# An antibody Fv against a polyketide cyclase

## The starting interface

The starting design is an antibody Fv that sits against a polyketide cyclase from Actinomycetota, mostly through its heavy-chain loops. Every structure and outcome here comes from computational prediction and assessment of the interface, not from measurement.

Target sequence: MASLRHERQVDAPADFVWAVIRDPASIPAWFPGIVSCTVEGTRRTIRTATGLEIPEEILVSDALLRRFAYRITAPLYELHVGTIDVFALDSHSSLCVYGTTALPDTLALIVAGATKGALEEIARLAETSYHQATE

Starting design: VH: EVHLVESGGGLVQPGRSLRLSCAASGFEILLYNMHWVRQAPGKGLEWVSDIQAISDKPGYADSVKGRFTVSRDNAKNSLYLQMNSLRGEDTAIYYCAKNSGGLFGKDGLAMDVWGQGTTVTVSS VL: DIQMTQSPILLSASVGDRVTITCRASQSIGNYLNWYQQRTNGSPRLLIYAASKLQSGVPSRFSGSGSGTDFTLTINSLQPDDEADYYCQQSDVDFPWTFGAGTRLEIK

Structure prediction before any mutation:
């Protein structure tokens, strides 16, 4: 079992970062390689650019903690939990942490590589939105 | 270094079976869509089959559907093509190829690494 | 199935020439179009992906253009090593993948 994480300081308040990720349906906008998804309740199915459909379950969406957690339910994963946590650093900046815990280890490493790119895009979108709002 | 090496070709009678193998090195075969492409003597390229990364969902050209089965063994890092009920028109060089994009590659719908091919001859 | 019509079938040109090869899809495929080179007794080699993007290690004299149904491979300043067969291939994930019939490029 592998447990990996990426961290990114974001030049935007925590609520701007949270706004990017809080809607489960928003993932194609910020996760490179995901082209579409459907959401029914707590179930989400993502579609990748290579045509793979991956079923997921939303586990946590906590606006007070600014925590989003989900799992891949496809049979190839024995275990998967993905987490995004957003921490306020001050009134103009935040820390976004994207963690992956999964089995088998090779699938964990693949997802963790992709989540680094997603974290950079989340930061970019939040910073863009913040700069537009403060003009 | 990324390599693909096909094996298992040979001379076989019509109606018989043959199993092709493709050994991959330098990457994890589980993480990429993988393809079989064939080329009949003096002819162009024909896509035969793929197998989807992670899920192992197979796809087939109509000309081989129901006769050929693609699979992989992630522990041996190898791709297979089981060819049943072989016909003369299946005579070709068979290539395996790696999809260019992995699970989340956004421009990854091409075949960027190819093996040298293995020759299958179906003849009485 | 998406049929790919490639022309010309045979092309003869000289070193230094600029040549074009065209490919037409039977329906729109967006930018899901790749170009491959195959030298005599060789395996196919990816040149262009996503209609216009140059594969790593491919010389910049190769370029691709087009979208939808009509696509072009251009080779500027032909070199002797460019003598080969060229194939277009559609890669829309919703369809079985298909190749054009190929273009033989001969260098005079």
């Amino acid at each position: 079992m592998a447990s990996l994480r990426h961290e990114r300081q974001v030049d935007a308040p925590a609520d701007f970062v949270w706004a990017v990720i809080r809607d489960p349906a928003s993932i194609p906008a910020w996760f490179p390689g995901i082209v579409s998804c459907t959401v029914e309740g707590t179930r989400r199915t993502i579609r990748t650019a290579t045509g793979l459909e991956i079923p997921e379950e939303i586990l946590v969406s906590d606006a007070l903690l600014r925590r989003f957690a989900y799992r891949i339910t496809a049979p190839l994963y024995e275990l998967h939990v993905g987490t995004i946590d957003v921490f306020a650093l001050d009134s103009h900046s935040s820390l976004c942490v994207y963690g992956t815990t999964a089995l088998p280890d090779t699938l964990a490493l693949i997802v963790a590589g992709a989540t680094k790119g997603a974290l950079e895009e989340i930061a970019r979108l939040a910073e863009t939105s913040y700069h537009q709002a403060t003009e | 270094e990324v390599h693909l090496v096909e094996s298992g070709g040979g001379l076989v009678q019509p109606g018989r079976s043959l199993r092709l193998s493709c050994a991959a090195s330098g990457f994890e075969i589980l993480l990429y869509n993988m393809h079989w492409v064939r080329q009949a003597p003096g002819k162009g390229l024909e896509w035969v089959s793929d197998i989807q990364a992670i899920s192992d969902k197979p796809g087939y050209a109509d000309s081989v559907k129901g006769r050929f089965t693609v699979s992989r063994d992630n522990a041996k890092n190898s791709l297979y093509l089981q060819m049943n009920s072989l016909r003369g028109e299946d005579t070709a060089i068979y290539y395996c190829a790696k999809n260019s994009g992995g699970l989340f590659g956004k421009d990854g719908l091409a075949m960027d690494v190819w093996g040298q091919g293995t020759t299958v001859t179906v003849s009485s | 199935d998406i049929q790919m019509t490639q022309s010309p079938i045979l092309l003869s040109a000289s070193v230094g020439d600029r040549v074009t090869i065209t490919c037409r899809a039977s329906q729109s495929i967006g930018n899901y179009l790749n170009w491959y080179q195959q030298r005599t007794n060789g395996s196919p080699r990816l040149l262009i992906y996503a209609a216009s993007k140059l594969q790593s290690g491919v010389p910049s004299r190769f370029s691709g253009s087009g979208s939808g149904t009509d696509f072009t491979l251009t080779i500027n300043s032909l070199q002797p090593d460019d003598e080969a067969d060229y194939y277009c291939q559609q890669s829309d994930v919703d369809f079985p993948w298909t190749f054009g019939a190929g273009t033989r490029l001969e260098i005079k």

Residues prefixed H: or L: belong to the antibody's heavy or light chain, and unprefixed residues belong to the target. Numbering runs sequentially along each chain rather than following an antibody scheme.

From CDR-H3, H:F104 rests against F31, I34, T48 and A114, while H:L103 lies against L52 and I110. H:L31 of CDR-H1 also meets the helix at I110, and H:I54 of CDR-H2 covers L52 and L76.

H:N33 and H:Q52 hydrogen-bond to the backbone of T50 and G51, respectively, and H:Q52 also leans on L52. H:L109 and L:V93 flank T50, and L:D94 forms a salt bridge with R47.

Each trial is built on, and compared with, the best design so far, called the reference.

## CDR-H3 and CDR-L3 around T50

In trial 1, H:G102R/H:L109F/L:D94R scores far below the starting design. The variant has no reliable pose, so only the old contacts offer clues. L:D94R puts a positive charge where an acid paired with R47, and the other changes add bulk beside T50. Repulsion and crowding are both plausible, but the trial cannot separate them.

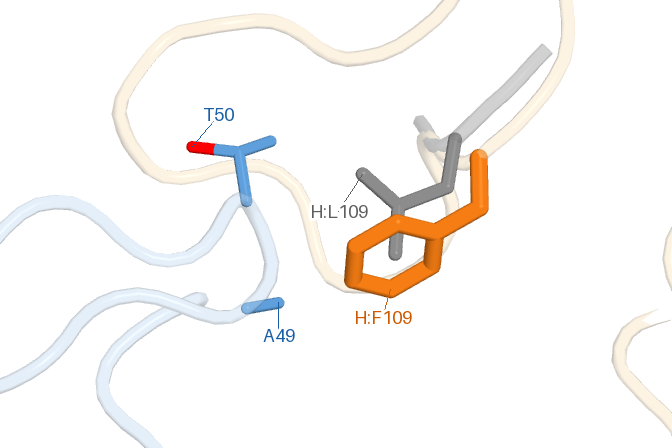
H:L109F is shown beside A49 and T50, with the old side chain in gray, the new one in orange and target residues in blue. The close-ups each come from a single predicted structure, whose polar contacts are dashed; only those that persist from model to model count as bonds in the text.

Trial 2, H:G102R/H:F104L/L:D94N, ranks worse than the reference. Its placement is also uncertain. Leucine offers less surface than the phenylalanine that lay against F31, I34, T48 and A114, and asparagine lacks the charge to pair with R47. Replacing H:G102 may also restrict the shapes open to CDR-H3.

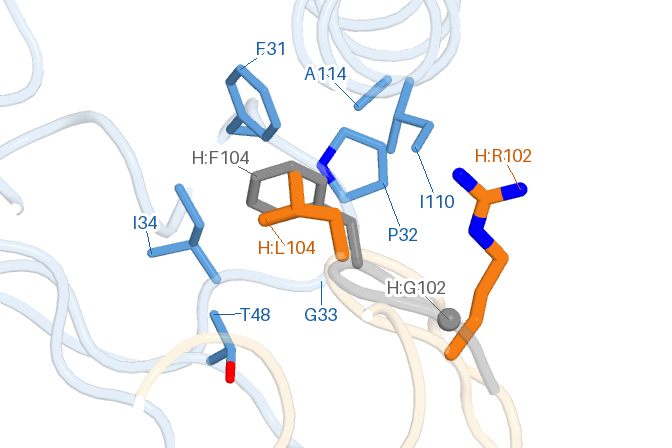
H:F104L and H:G102R are shown with F31, P32, G33, I34, T48, I110 and A114.

H:G105N/H:L109S/L:V93Q, in trial 3, is predicted to impair binding. H:N105 only grazes A49 and T50, as the glycine did, and H:S109 gives up the leucine's packing on T50. L:Q93 shifts from T50 to G51, while H:L30 picks up L76. Losing cover on both sides of T50 without a new hydrogen bond may explain the drop. The starting design remains the reference.

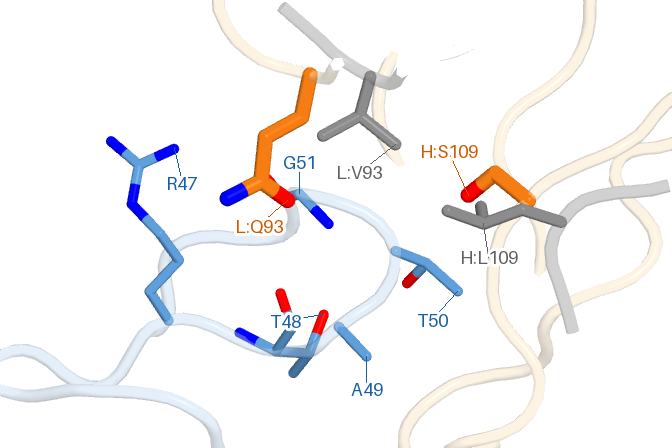
L:V93Q and H:L109S are shown near R47, T48, A49, T50 and G51.

Trial 4 makes the single change H:L109N, and predicted affinity is about the same. Asparagine keeps the contact with T50 and adds a hydrogen bond to the backbone of A49. A polar group must shed water to form such a bond, which may cancel the gain. The change is not kept.

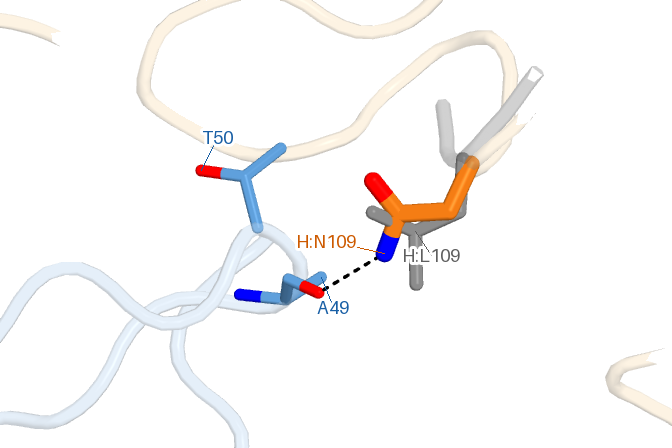
H:L109N is shown next to A49 and T50.

## CDR-H2 and CDR-H1 along T50 to E53

Trial 5, H:S55Y, is predicted to improve binding. Serine scarcely reached L52, whereas tyrosine lies against it and hydrogen-bonds to the backbone of E53. A strand presenting both a hydrophobic side chain and an available backbone group plausibly suits a ring tipped with a hydroxyl. This variant becomes the reference.

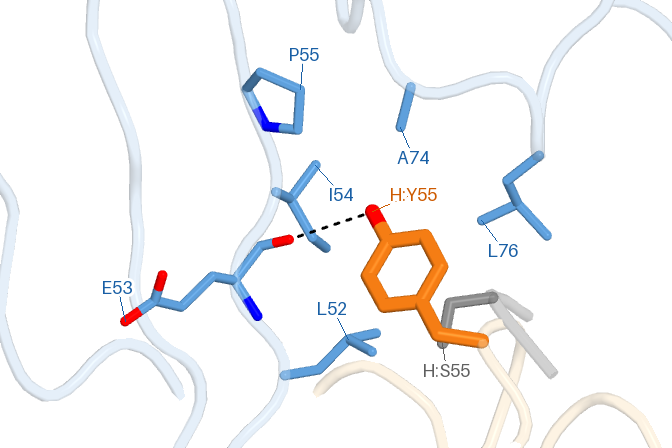
H:S55Y is shown with L52, E53, I54, P55, A74 and L76.

With H:N33S, trial 6 scores below the new reference. The hydrogen bond to the backbone of T50 disappears, and serine holds no stable contact with the target, probably because it is too short. H:Y55 gains a contact with A74, but that does not compensate. Because the change is made alone, it gives direct evidence for keeping H:N33.

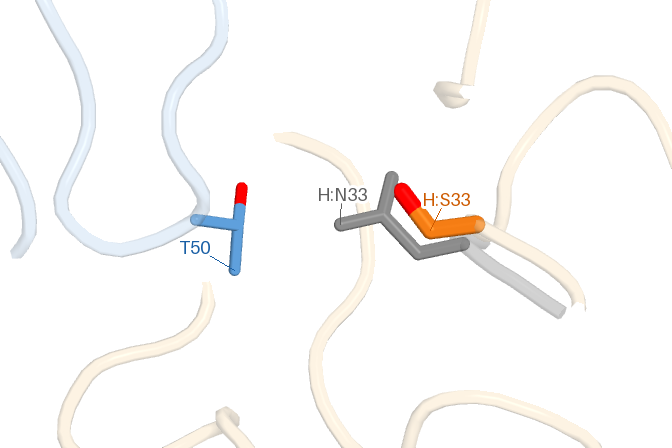
H:N33S is shown beside T50.

## The hydrophobic patch around H:F104

Trial 7 combines H:Y55W/H:F104I/H:G105N and is expected to be a much weaker binder. No trustworthy pose emerges. In the reference, H:F104 reaches I54 and V111 as well as F31, I34, T48 and A114, a spread that the smaller, branched isoleucine may be unable to cover. Tryptophan also lacks the hydroxyl of H:Y55, a likely source of the bond to E53.

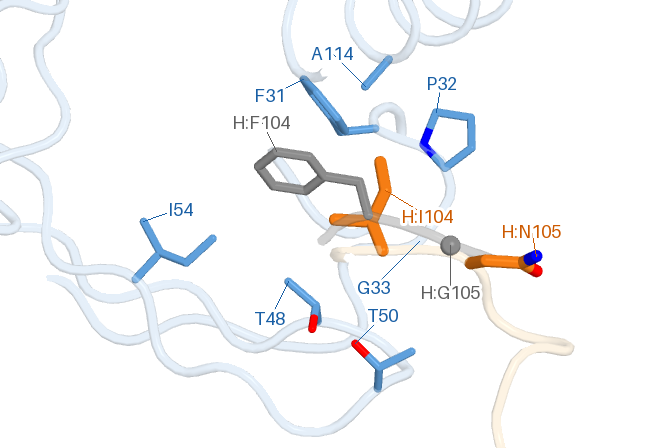
H:F104I and H:G105N are shown with F31, P32, G33, T48, T50, I54 and A114.

For trial 8, H:N99A/H:L103M/H:F104W, predicted affinity is far lower. The model cannot place this variant with confidence. H:N99 had only brushed T50, but H:L103 lay against I110 and H:F104 occupied the neighbouring patch. A more flexible side chain beside a larger ring could spoil that fit, although hydrophobic character is preserved.

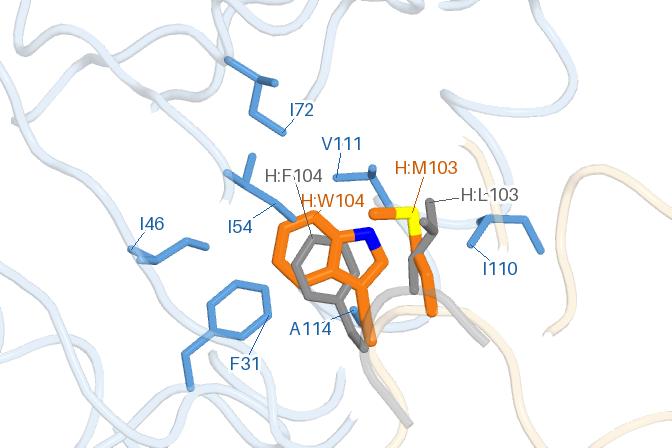
H:F104W and H:L103M are shown among F31, I46, I54, I72, I110, V111 and A114.

H:L31H/H:F104D/H:G108R ranks far worse in trial 9. Its new contacts cannot be read with confidence. Aspartate would bring a charge into largely nonpolar surroundings, and histidine is more polar than the leucine that met L107 and I110. Arginine also adds bulk where H:G108 lay close to T50.

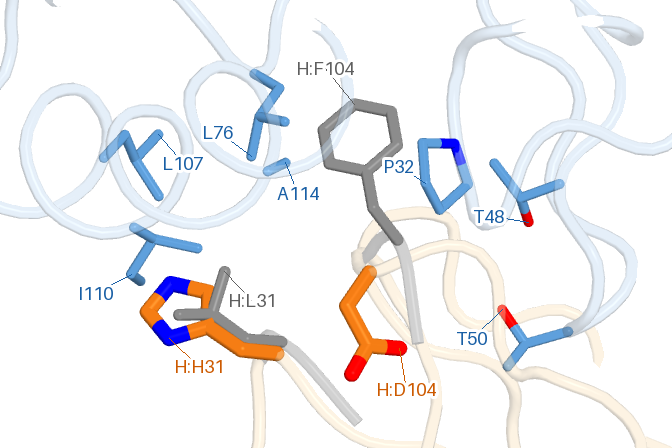
H:F104D and H:L31H, with the variant overlaid on the earlier design's pose, are shown with P32, T48, T50, L76, L107, I110 and A114.

In trial 10, H:N33Q/H:F104N/H:L109A is predicted to impair binding severely. Here too the pose is unresolved. The changes lengthen the side chain that bonded to T50, replace the central ring with a small amide, and trim the leucine beside T50. Any of these could contribute.

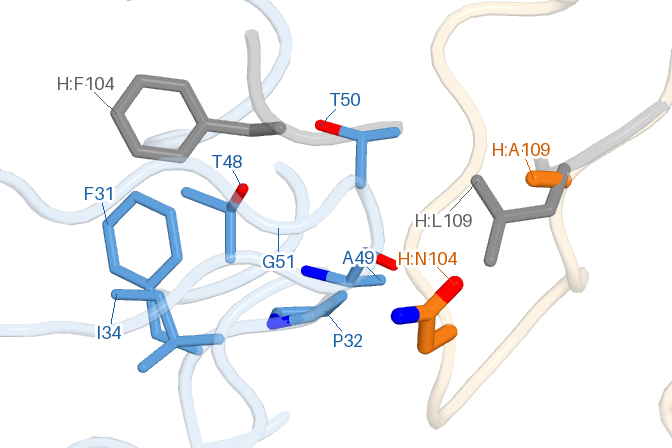
H:F104N and H:L109A, with the variant superimposed on the earlier design's pose, are shown with F31, P32, I34, T48, A49, T50 and G51.

Trial 11, H:L31F/H:N99Y/H:F104W, scores far below the reference. H:F31 adds T106 to the leucine's contacts, and H:W104 keeps the phenylalanine's partners while reaching I46, I72 and I110. H:Y99 has no lasting target contact, H:L109 moves from T50 to A49, and L:V93 meets T50.

These contacts do not explain so large a fall. Strain from the bulkier rings is possible, and touching more residues evidently does not guarantee a better fit. The reference still carries only H:S55Y.

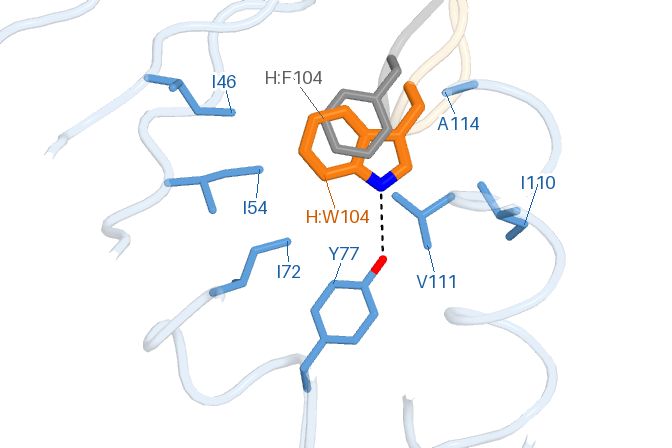
H:F104W is shown among I46, I54, I72, Y77, I110, V111 and A114.

## The L52 face and the A49–T50 loop

Trial 12, H:A53Q/H:I54F/H:K106H, is expected to be a stronger binder. Where alanine hardly met L52, H:Q53 rests against it and hydrogen-bonds to T50. H:F54 keeps L52 and L76 and extends to L107, bridging toward the helix. H:H106 lightly touches P32, G33 and A49, whereas lysine just skimmed G33.

Fuller coverage by CDR-H2 is a plausible explanation, though no change is tested alone. All three are carried into the new reference.

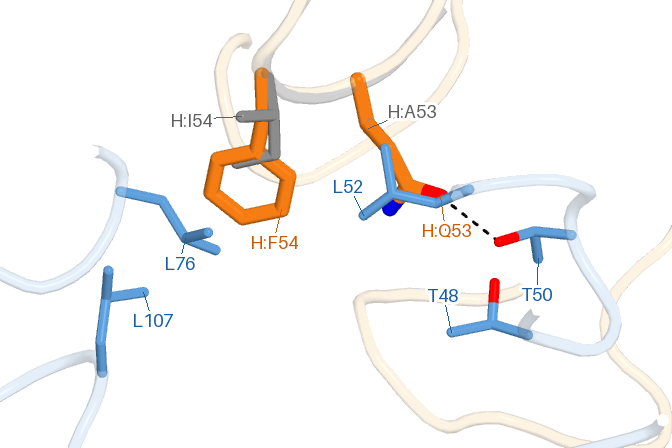
H:I54F and H:A53Q are shown with T48, T50, L52, L76 and L107.

Predicted affinity is lower for trial 13, H:N33D/L:V93I/L:D94N. H:D33 loses the bond to the backbone of T50, perhaps because aspartate cannot donate a hydrogen bond as asparagine can. L:N94 loses the salt bridge with R47, and H:Q52 loses its bond to G51. L:I93 lies against T50 instead of G51. The weakened polar network probably accounts for the decline, and the reference stands.

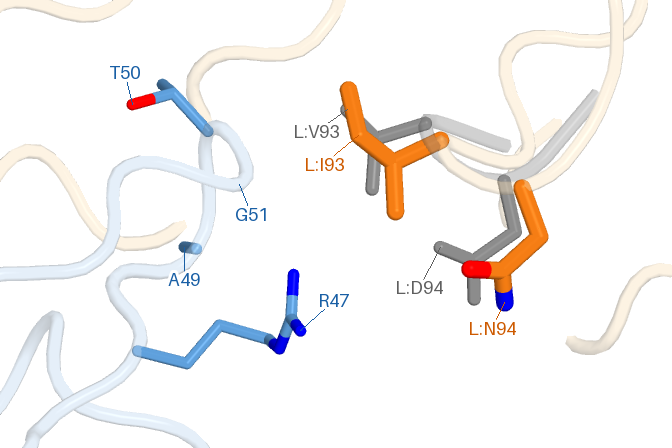
L:V93I and L:D94N are shown near R47, A49, T50 and G51.

In trial 14, H:G101A/H:L109N ranks better than the reference. H:N109 trades the leucine's packing on T50 for a hydrogen bond to the backbone of A49. H:A101 only brushes T50, as glycine did. L:V93 moves from G51 back to T50, and H:L103 loses a contact with L76.

H:L109N made no clear difference in trial 4, so the gain may come from alanine steadying the loop, from the changes accepted since then, or from their combination. Both changes are kept.

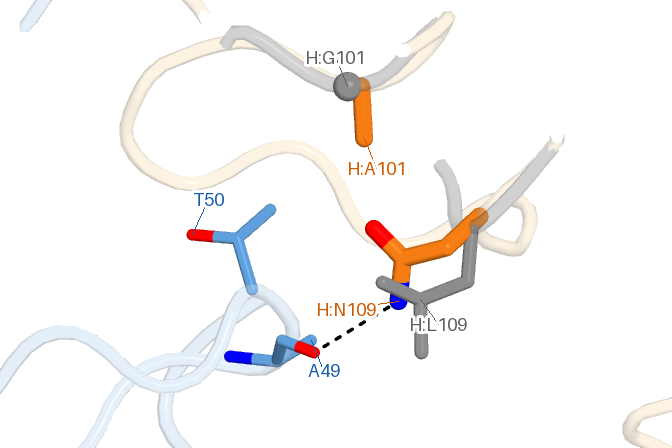
H:L109N and H:G101A are shown beside A49 and T50.

## What this target wants

The best design overall carries H:A53Q/H:I54F/H:S55Y/H:G101A/H:K106H/H:L109N. It ranks far better than the start, and its interface is predicted with confidence.

Final design: VH: EVHLVESGGGLVQPGRSLRLSCAASGFEILLYNMHWVRQAPGKGLEWVSDIQQFYDKPGYADSVKGRFTVSRDNAKNSLYLQMNSLRGEDTAIYYCAKNSAGLFGHDGNAMDVWGQGTTVTVSS VL: DIQMTQSPILLSASVGDRVTITCRASQSIGNYLNWYQQRTNGSPRLLIYAASKLQSGVPSRFSGSGSGTDFTLTINSLQPDDEADYYCQQSDVDFPWTFGAGTRLEIK

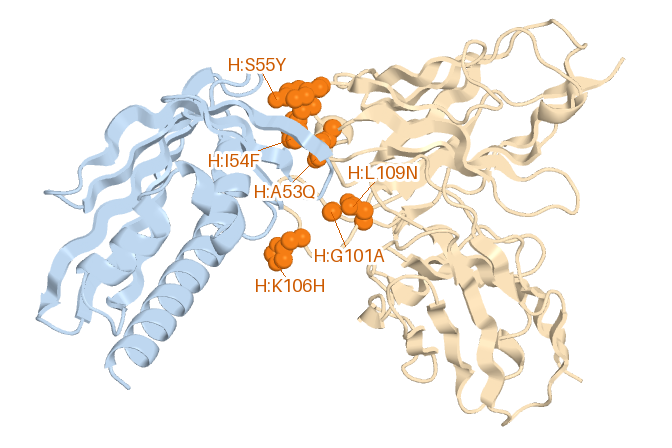
The whole final complex is shown with the target in pale blue, the binder in pale orange and the side chains that differ from the start as orange spheres.

The predictions favor keeping H:F104 against F31, I34, T48, I54, V111 and A114, supported by H:L31 and H:L103 on I110. Every variant replacing that phenylalanine ranks worse, whether with an aliphatic, polar, charged or larger aromatic residue, though each carries other changes too.

Around L52, they favor side chains long enough to cover the surface. H:Y55, which also bonds to the backbone of E53, has the clearest support. H:Q53 and H:F54 are favored as part of a group with H:H106, which settles against P32.

Along A49 to G51, they favor neutral amides that reach the backbone: H:N33 to T50, H:Q52 to G51 and, alongside H:A101, H:N109 to A49. The light chain supplies the small hydrophobic L:V93 at T50 and the acidic L:D94 opposite R47.

The predictions argue against shortening H:N33. Less directly, they also argue against removing the charge of L:D94 or putting arginine in place of the CDR-H3 glycines beside T50.